# A nanobody against a Vibrio Hpt domain

The surface this nanobody covers is mostly helical, with a short stretch of loop, and mixes exposed hydrophobic side chains with polar and positively charged ones. It belongs to an Hpt domain-containing protein from the Vibrio harveyi group.

Target sequence: MDKSVFERSTGVAFGSDKGMFFRQLAIKSLQAFQDDARQNCFSNKVLAHRLKGIVSTCGADNAVNVCKKIELYDEIMNKHRTKVIFVRLAAQIICELKHNSEE

Starting nanobody sequence: QVQLVESGGGLVQAGGSLRLSCAASRSDVRLLFMGWYRQAPGKQRELVADIDDYGSTKYADSVKGRFTIARDNAKNTAYLQMNSLKPEDTAVYYCNALQFRGDFSTLWGQGTQVTVSS

Here is the predicted structure of the unmutated complex.
């Protein structure tokens, strides 16, 4: 995740107190998303929209592009495969958000 | 670093054919999706065709029946066969891929010009 993109998208610096609060909220949303993705209760389209919404607010543009690819194949992509991609992608973003100020 | 190298563009008369290729610079990476987007001057980049690693395909309505996408997973290479070309197919064609290499990321090629003369 590019910290300058995060700042432009959220209006706060990545390492600031407000930035840390925003990052914690995003992490909690991503963890809830992972739980929903592991349950077979939601369509690929619903999951892609939810993940795209979360990652757009924190400026993870690469993750938005992944979500768009999955949406393209929504009706024909294997649900087990998309679940794995969603859970893994969310984990990637959580890891990026957990890094405090850039050392 | 993985790069996408595009080839096969050029000038062709309307009704003609071209075959685009897009090769990853490494064969030891997993490309989950490969495809082409195109952009004409002053227009937004638009999907042309996409293929996943299981062979499922998606096409823009404007190219269905004329274009065929295929891939060779062993070479991490995708091919776009463009038949019955029209002047409105004139654009820069960009190869795109989703790779998995520890993390997910998207790759874009440099673009190749396709020009269809009437």
């Amino acid at each position: 995740m590019d910290k300058s993109v995060f700042e432009r998208s959220t209006g706060v610096a990545f390492g600031s107190d407000k930035g840390m609060f925003f990052r914690q909220l995003a992490i909690k949303s991503l963890q809830a998303f992972q739980d929903d993705a592991r349950q077979n209760c939601f369509s690929n389209k619903v999951l892609a929209h939810r993940l795209k919404g979360i990652v757009s607010t924190c400026g993870a543009d690469n993750a938005v592009n992944v979500c768009k690819k999955i949406e393209l194949y929504d009706e024909i992509m294997n649900k087990h495969r998309t679940k794995v991609i969603f859970v893994r992608l969310a984990a990637q973003i959580i890891c990026e958000l957990k890094h405090n100020s850039e050392e | 670093q993985v790069q996408l190298v595009e080839s096969g563009g050029g000038l062709v008369q309307a009704g003609g054919s071209l075959r685009l290729s897009c090769a990853a610079s490494r064969s030891d990476v997993r490309l989950l999706f490969m495809g082409w987007y195109r952009q004409a001057p002053g227009k937004q980049r638009e999907l042309v065709a996409d293929i996943d690693d299981y062979g499922s395909t998606k096409y823009a309505d404007s190219v269905k029946g004329r274009f065929t996408i295929a891939r060779d997973n062993a070479k991490n290479t995708a091919y776009l066969q463009m038949n019955s070309l029209k002047p409105e197919d004139t654009a820069v064609y960009y190869c795109n891929a989703l790779q998995f290499r520890g993390d997910f990321s998207t790759l874009w090629g440099q673009g190749t010009q396709v020009t269809v003369s009437s």

Both chains are numbered sequentially, without an antibody numbering scheme. At the start, the binder's CDR2 lies over target L72, Y73, I76 and R81, while its CDR3 reaches target N62, V66, I85, R88, L89 and Q92. Every structure and every effect on binding here comes from computation, not experiment.

Each step alters the binder and is compared with the reference, the best design up to that point. Substitutions carry forward only where stated.

1. If the reference acquires D52S, which way does predicted binding move? Downward. In CDR2, D52 lies against target Y73, makes a backbone hydrogen bond with it and forms a salt bridge with target R81. With serine, the binder cannot be placed reliably. Losing a negative charge beside the arginine is a plausible cause.

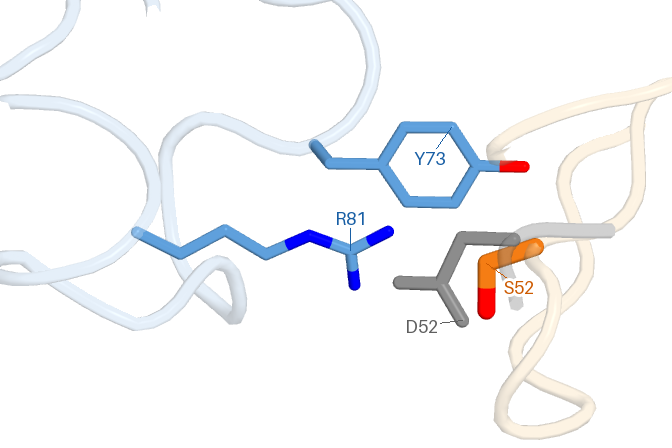
D52S near target Y73 and R81, with the old side chain gray, the new one orange and target residues blue. Only one of the repeated predictions is pictured each time, with dashes for its possible hydrogen bonds; the discussion ignores those that don't recur across predictions.

2. Is D53S good or bad for predicted binding? Bad. D53, the next CDR2 residue, also forms a salt bridge with target R81. Serine is polar but cannot replace that charge pairing, which may be why the modelled complex becomes uncertain.

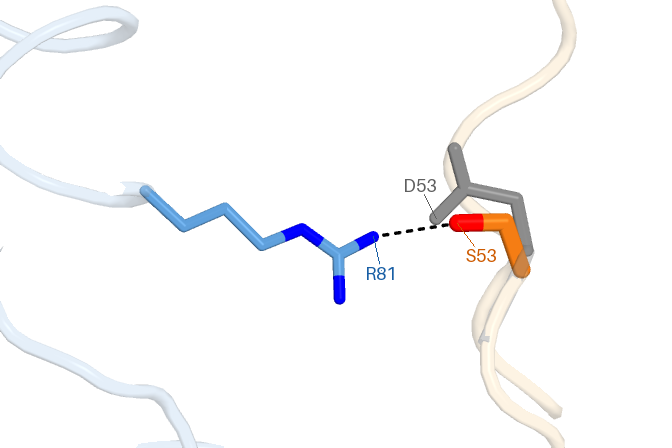
D53S beside target R81.

3. Is binding expected to be tighter or looser after F33L and G102T? Looser. F33 in CDR1 rests against target K69, Y73 and M77, and G102 in CDR3 makes a backbone hydrogen bond to target R88. No dependable arrangement emerges for the variant. Leucine offers less surface than the ring and threonine restricts the backbone, so either could be responsible.

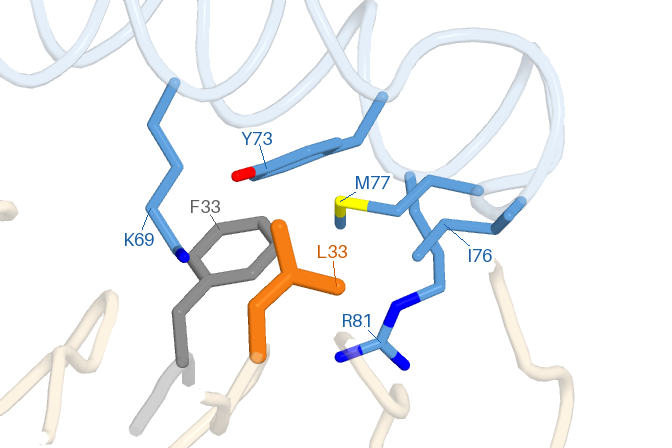
F33L among target K69, Y73, I76, M77 and R81.

4. Does D53Y weaken the predicted interaction? Yes, greatly. The salt bridge to target R81 is again given up, and the binder's position is in doubt. An aromatic ring can stack against arginine, but here it appears no substitute for the acid, and its bulk may add to the cost.

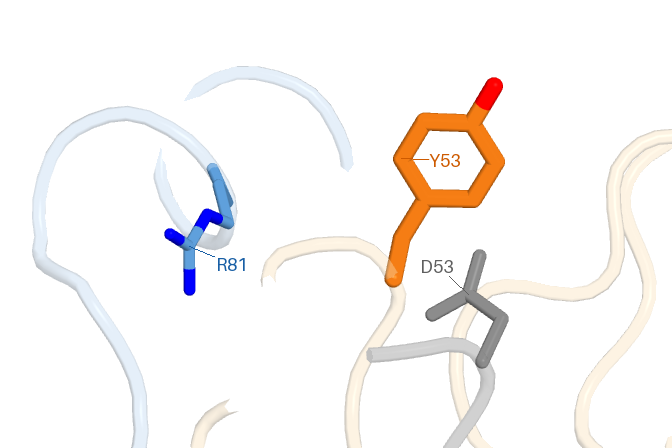
D53Y next to target R81.

5. Suppose the reference takes on Y54D and F100Y: where does predicted binding go? Down. Y54 in CDR2 leans on target R81, and F100 in CDR3 on target R88. The pair removes one ring and adds a hydroxyl to the other. With no trustworthy model of the complex, neither can be singled out.

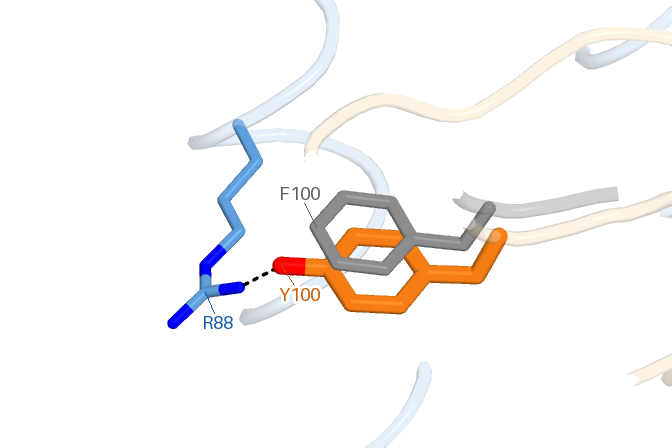
F100Y alongside target R88.

6. Good or bad for computed binding: L32H? Bad. L32 in CDR1 only grazes target R81 and I85, yet histidine leaves the docking unresolved. Such light contacts explain little, though a hydrophobic side chain may suit the space beside the isoleucine better.

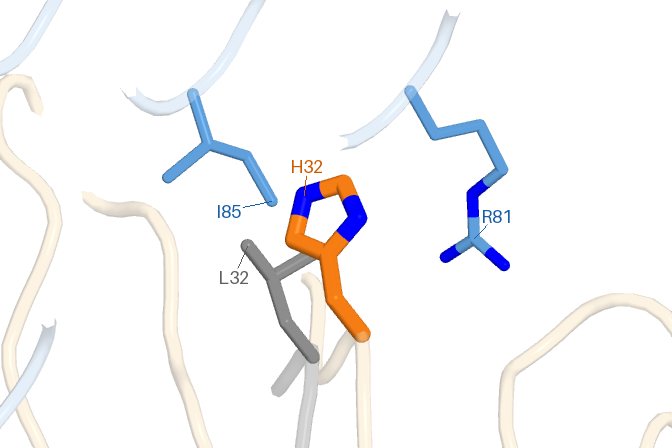
L32H near target R81 and I85.

7. Tighter or looser predicted binding after S105P? Much tighter, and this design becomes the reference. Serine and proline alike just brush target N62, but their CDR3 neighbors rearrange. Binder D103 gains a backbone hydrogen bond to target N62, F104 meets target V66, and both let go of target Q92. Proline restricts the backbone and may hold the loop in a shape that fits.

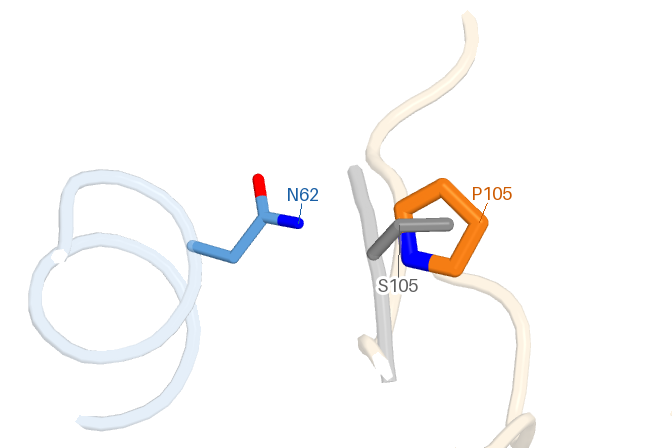
S105P close to target N62.

8. Do K58E and L98R together weaken the modelled interaction? Yes, severely. In the reference, K58 in CDR2 lies along target L72 and Y73 and forms a salt bridge with target D74, while L98 in CDR3 covers target V66. The variant has no reliable placement. Glutamate could repel the target's aspartate, and arginine brings charge to a hydrophobic contact, but their effects cannot be separated.

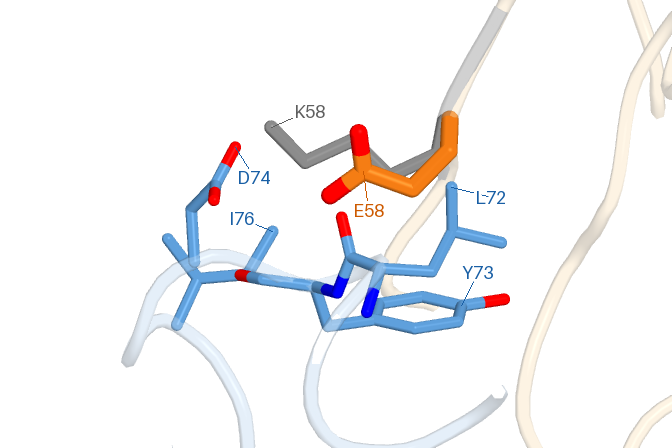
K58E near target L72, Y73, D74 and I76, with the variant overlaid on the earlier design's pose.

9. With R101G added to the reference, which direction does predicted binding take? Upward, so the substitution is kept. Neither residue at this CDR3 position holds a steady contact with the target. Binder D103 gains a hydrogen bond to target N62 but also nears the like-charged target E96, and F104 leaves target I85. These mixed changes do not explain the gain, which might reflect a freer turn or less positive charge near a basic surface.

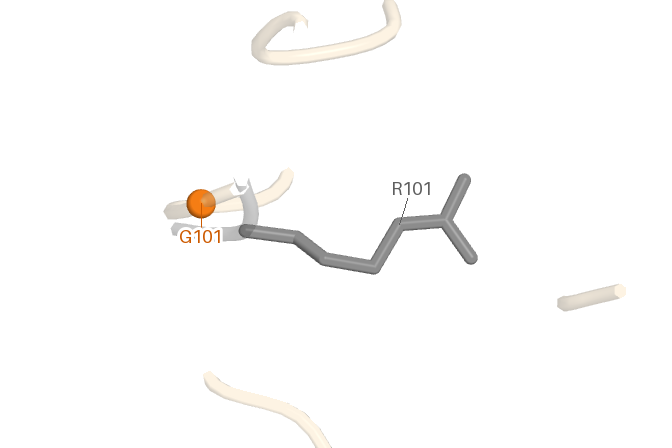
R101G, with no target residue close enough to be drawn.

10. Is S56E good or bad for expected binding? Neither, and the reference stays. Glutamate keeps this CDR2 position's backbone hydrogen bond and side-chain contact with target Y73, and extends to target I76. It forms no salt bridge, and the extra contact seems to count for little.

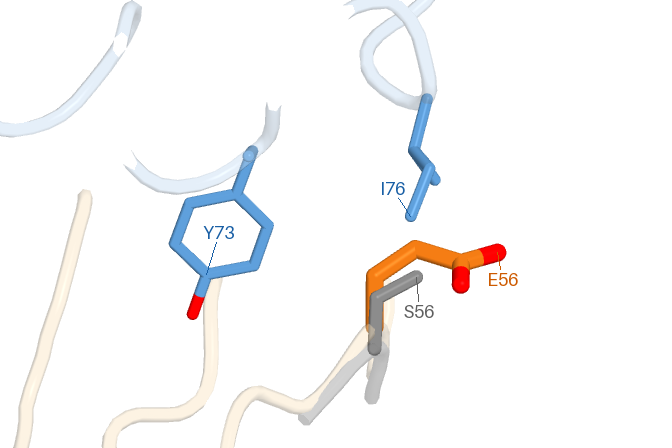
S56E beside target Y73 and I76.

11. Does Y54R make predicted binding tighter or looser? Far looser. The tyrosine lay against target R81, whereas the arginine ends up against target R88, with the binder docked differently. Positive charge probably suits this arginine-rich patch poorly.

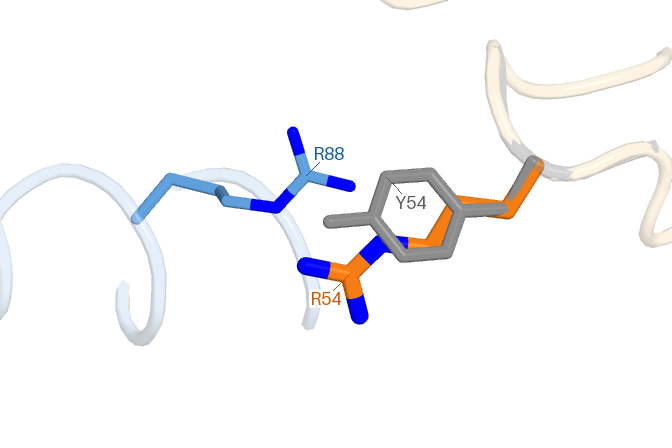
Y54R and target R88, with the old binder overlaid on the new pose.

12. Does L98D weaken the computed interaction? Yes, by a wide margin. L98 nestles against target V66 and K69. With aspartate, the binder adopts another orientation, in which this residue merely skims target R81. Even with a lysine nearby, the site appears to need hydrophobic cover more than an acid.

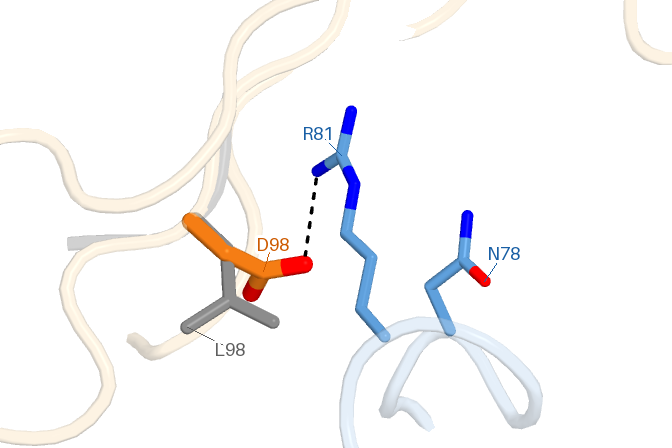
L98D with target N78 and R81, the old binder overlaid on the new pose.

13. If the reference gains both D52T and S56E, how does predicted binding move? Upward, and both carry forward. T52 still touches target Y73 but loses the aspartate's backbone hydrogen bond to it and the salt bridge to target R81. E56 now forms that bridge, while contacting target Y73 and I76. Elsewhere, binder L98 reaches target N65, F100 reaches target I85 and T106 gains a backbone bond to target N62, although binder L47, N96 and D103 lose contacts. Since S56E alone was neutral, removing D52 may free the arginine to pair with E56. D52T is not tested alone, so its own share is unknown.

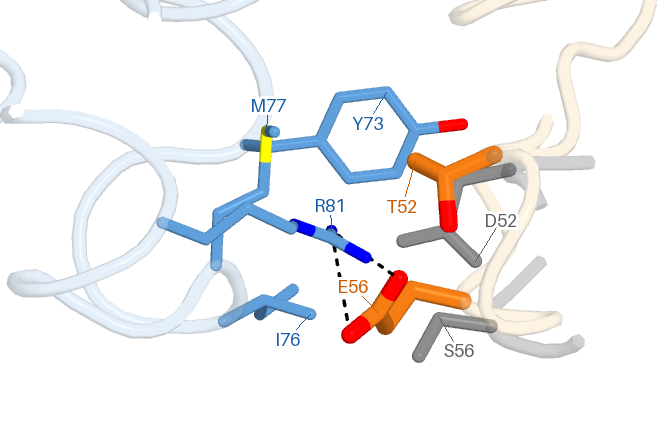
D52T and S56E among target Y73, I76, M77 and R81.

14. Good or bad for predicted binding: G102N? Bad. The glycine makes only glancing contact with target Q92, and asparagine adds a hydrogen bond to target R88. However, binder T106 loses its hydrogen bonds to target N62, and F100 comes away from target I85. One new bond apparently does not repay the disturbance along CDR3.

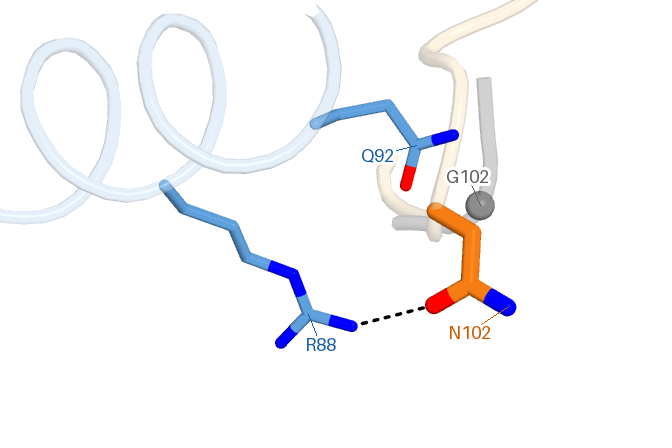
G102N near target R88 and Q92.

15. On the present reference, is binding predicted to be tighter or looser after Y54R? Much looser. This time the arginine stays against target R81, putting two positive charges together. Binder E56 loses its salt bridge to that residue and its backbone bond to target Y73, turning toward target M77 and N78. Binder F104 also leaves target R88. As in step 11, repulsion is a likely cause.

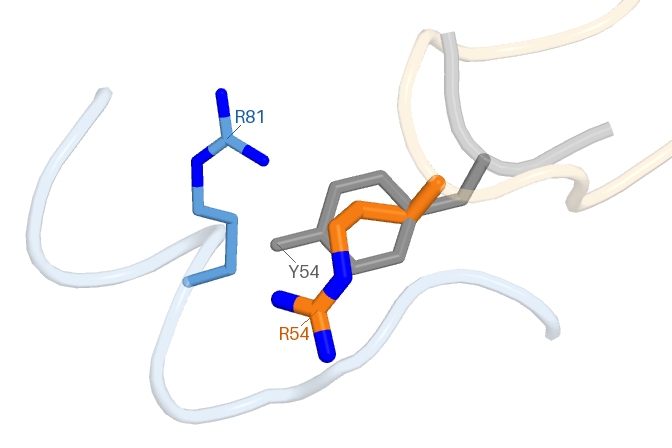
Y54R against target R81.

16. Do G102Q and T106Q weaken the expected interaction? Yes, sharply. G102 has little contact with the target, but T106, late in CDR3, hydrogen bonds to target N62 and N65. With two glutamines, the binding geometry is uncertain. The longer side chains could spoil those bonds or crowd the loop, and the blame cannot be divided.

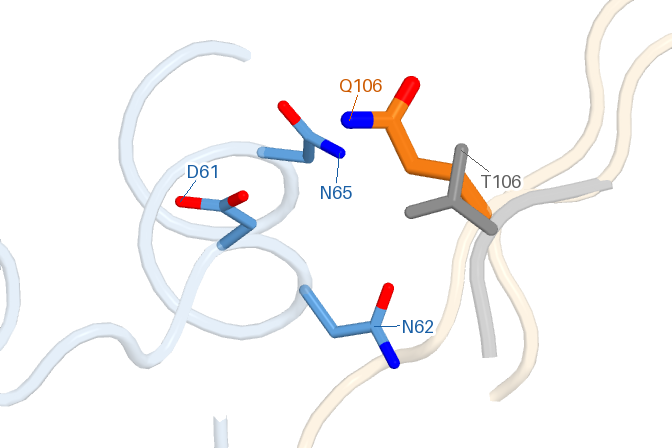
T106Q near target D61, N62 and N65, with the variant overlaid on the earlier design's pose.

17. Were the reference to acquire P105G, which way would predicted binding go? Steeply downward. Proline lightly touches target N62, and glycine is similarly marginal against target N62 and V66. The losses appear in CDR2, where binder E56 leaves target Y73 and D50 no longer rests against target K69. Together with step 7, this suggests that proline's rigidity helps seat the whole binder.

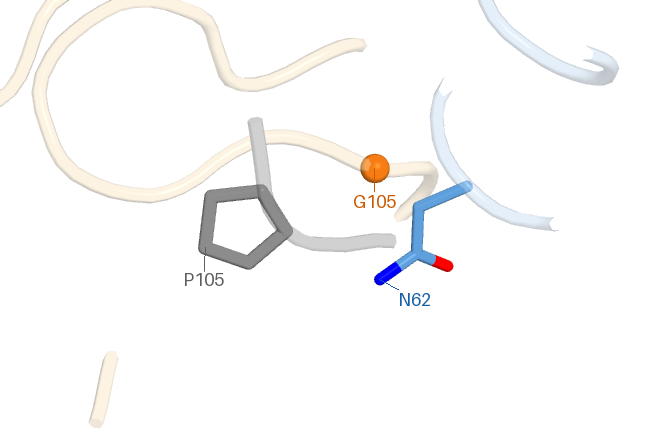
P105G beside target N62.

18. Are D53G and L98Y good or bad for modelled binding? Very bad. D53 paired with target R81, and L98 lay against target N65 and V66, but neither replacement keeps a steady contact. The binder shifts, and its D50 and I51 lose their backbone hydrogen bonds to target Y73. The missing charge, the larger ring or both could be responsible.

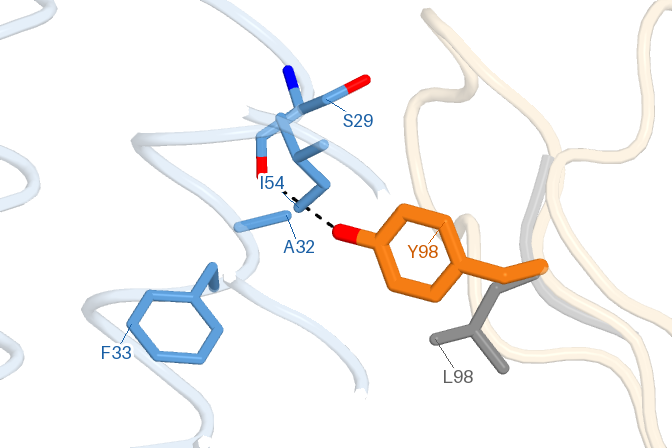
L98Y with target S29, A32, F33 and I54, the old binder overlaid on the new pose.

19. Tighter or looser predicted binding after K58I? Neither, really, so the reference is unchanged. Isoleucine preserves the lysine's contacts with target L72 and Y73, though not I76. Binder N96 regains a hydrogen bond to target K69, while T106 loses its bonds to target N62 and E56 exchanges a backbone bond to target Y73 for one to target N78. Position 58 seems able to serve through its hydrocarbon portion, without a charge.

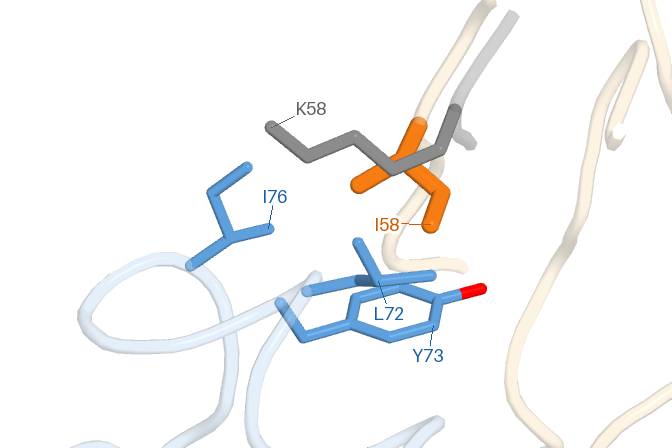
K58I near target L72, Y73 and I76.

The best design overall comes from step 13 and carries D52T, S56E, R101G and S105P. Its interface is modelled with confidence, and it is predicted to bind far better than the starting nanobody.

Final sequence: QVQLVESGGGLVQAGGSLRLSCAASRSDVRLLFMGWYRQAPGKQRELVADITDYGETKYADSVKGRFTIARDNAKNTAYLQMNSLKPEDTAVYYCNALQFGGDFPTLWGQGTQVTVSS

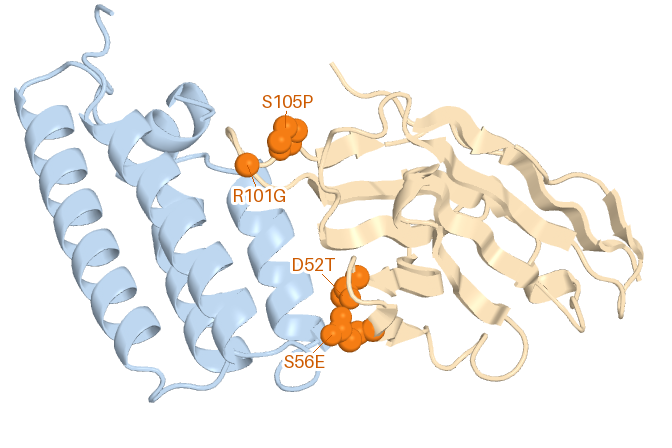
The final complex, with the target pale blue, the binder pale orange and the side chains that differ from the start as orange spheres.

What does this target want from a binder? The predictions favor enclosing target Y73 with binder F33, D50, T52, E56 and K58, supported by backbone hydrogen bonds, while D50 pairs with target K69. At target R81, they favor acids at binder positions 53 and 56 and a tyrosine at 54. The acid at 52 appears dispensable when E56 takes over its salt bridge, and position 58 accepts either lysine or isoleucine.

Across the rest of the site, the models favor binder L32, L98, F100 and F104 as hydrophobic cover for target V66, I85, L89 and the side chain of R88, with T106 hydrogen bonding to target N62 and N65. They prefer a CDR3 with glycines at 101 and 102 and proline at 105. The changes they disfavor are removing the acid at 53, placing positive charge at 54, putting charge or extra bulk at 98, enlarging 102 and making 105 flexible.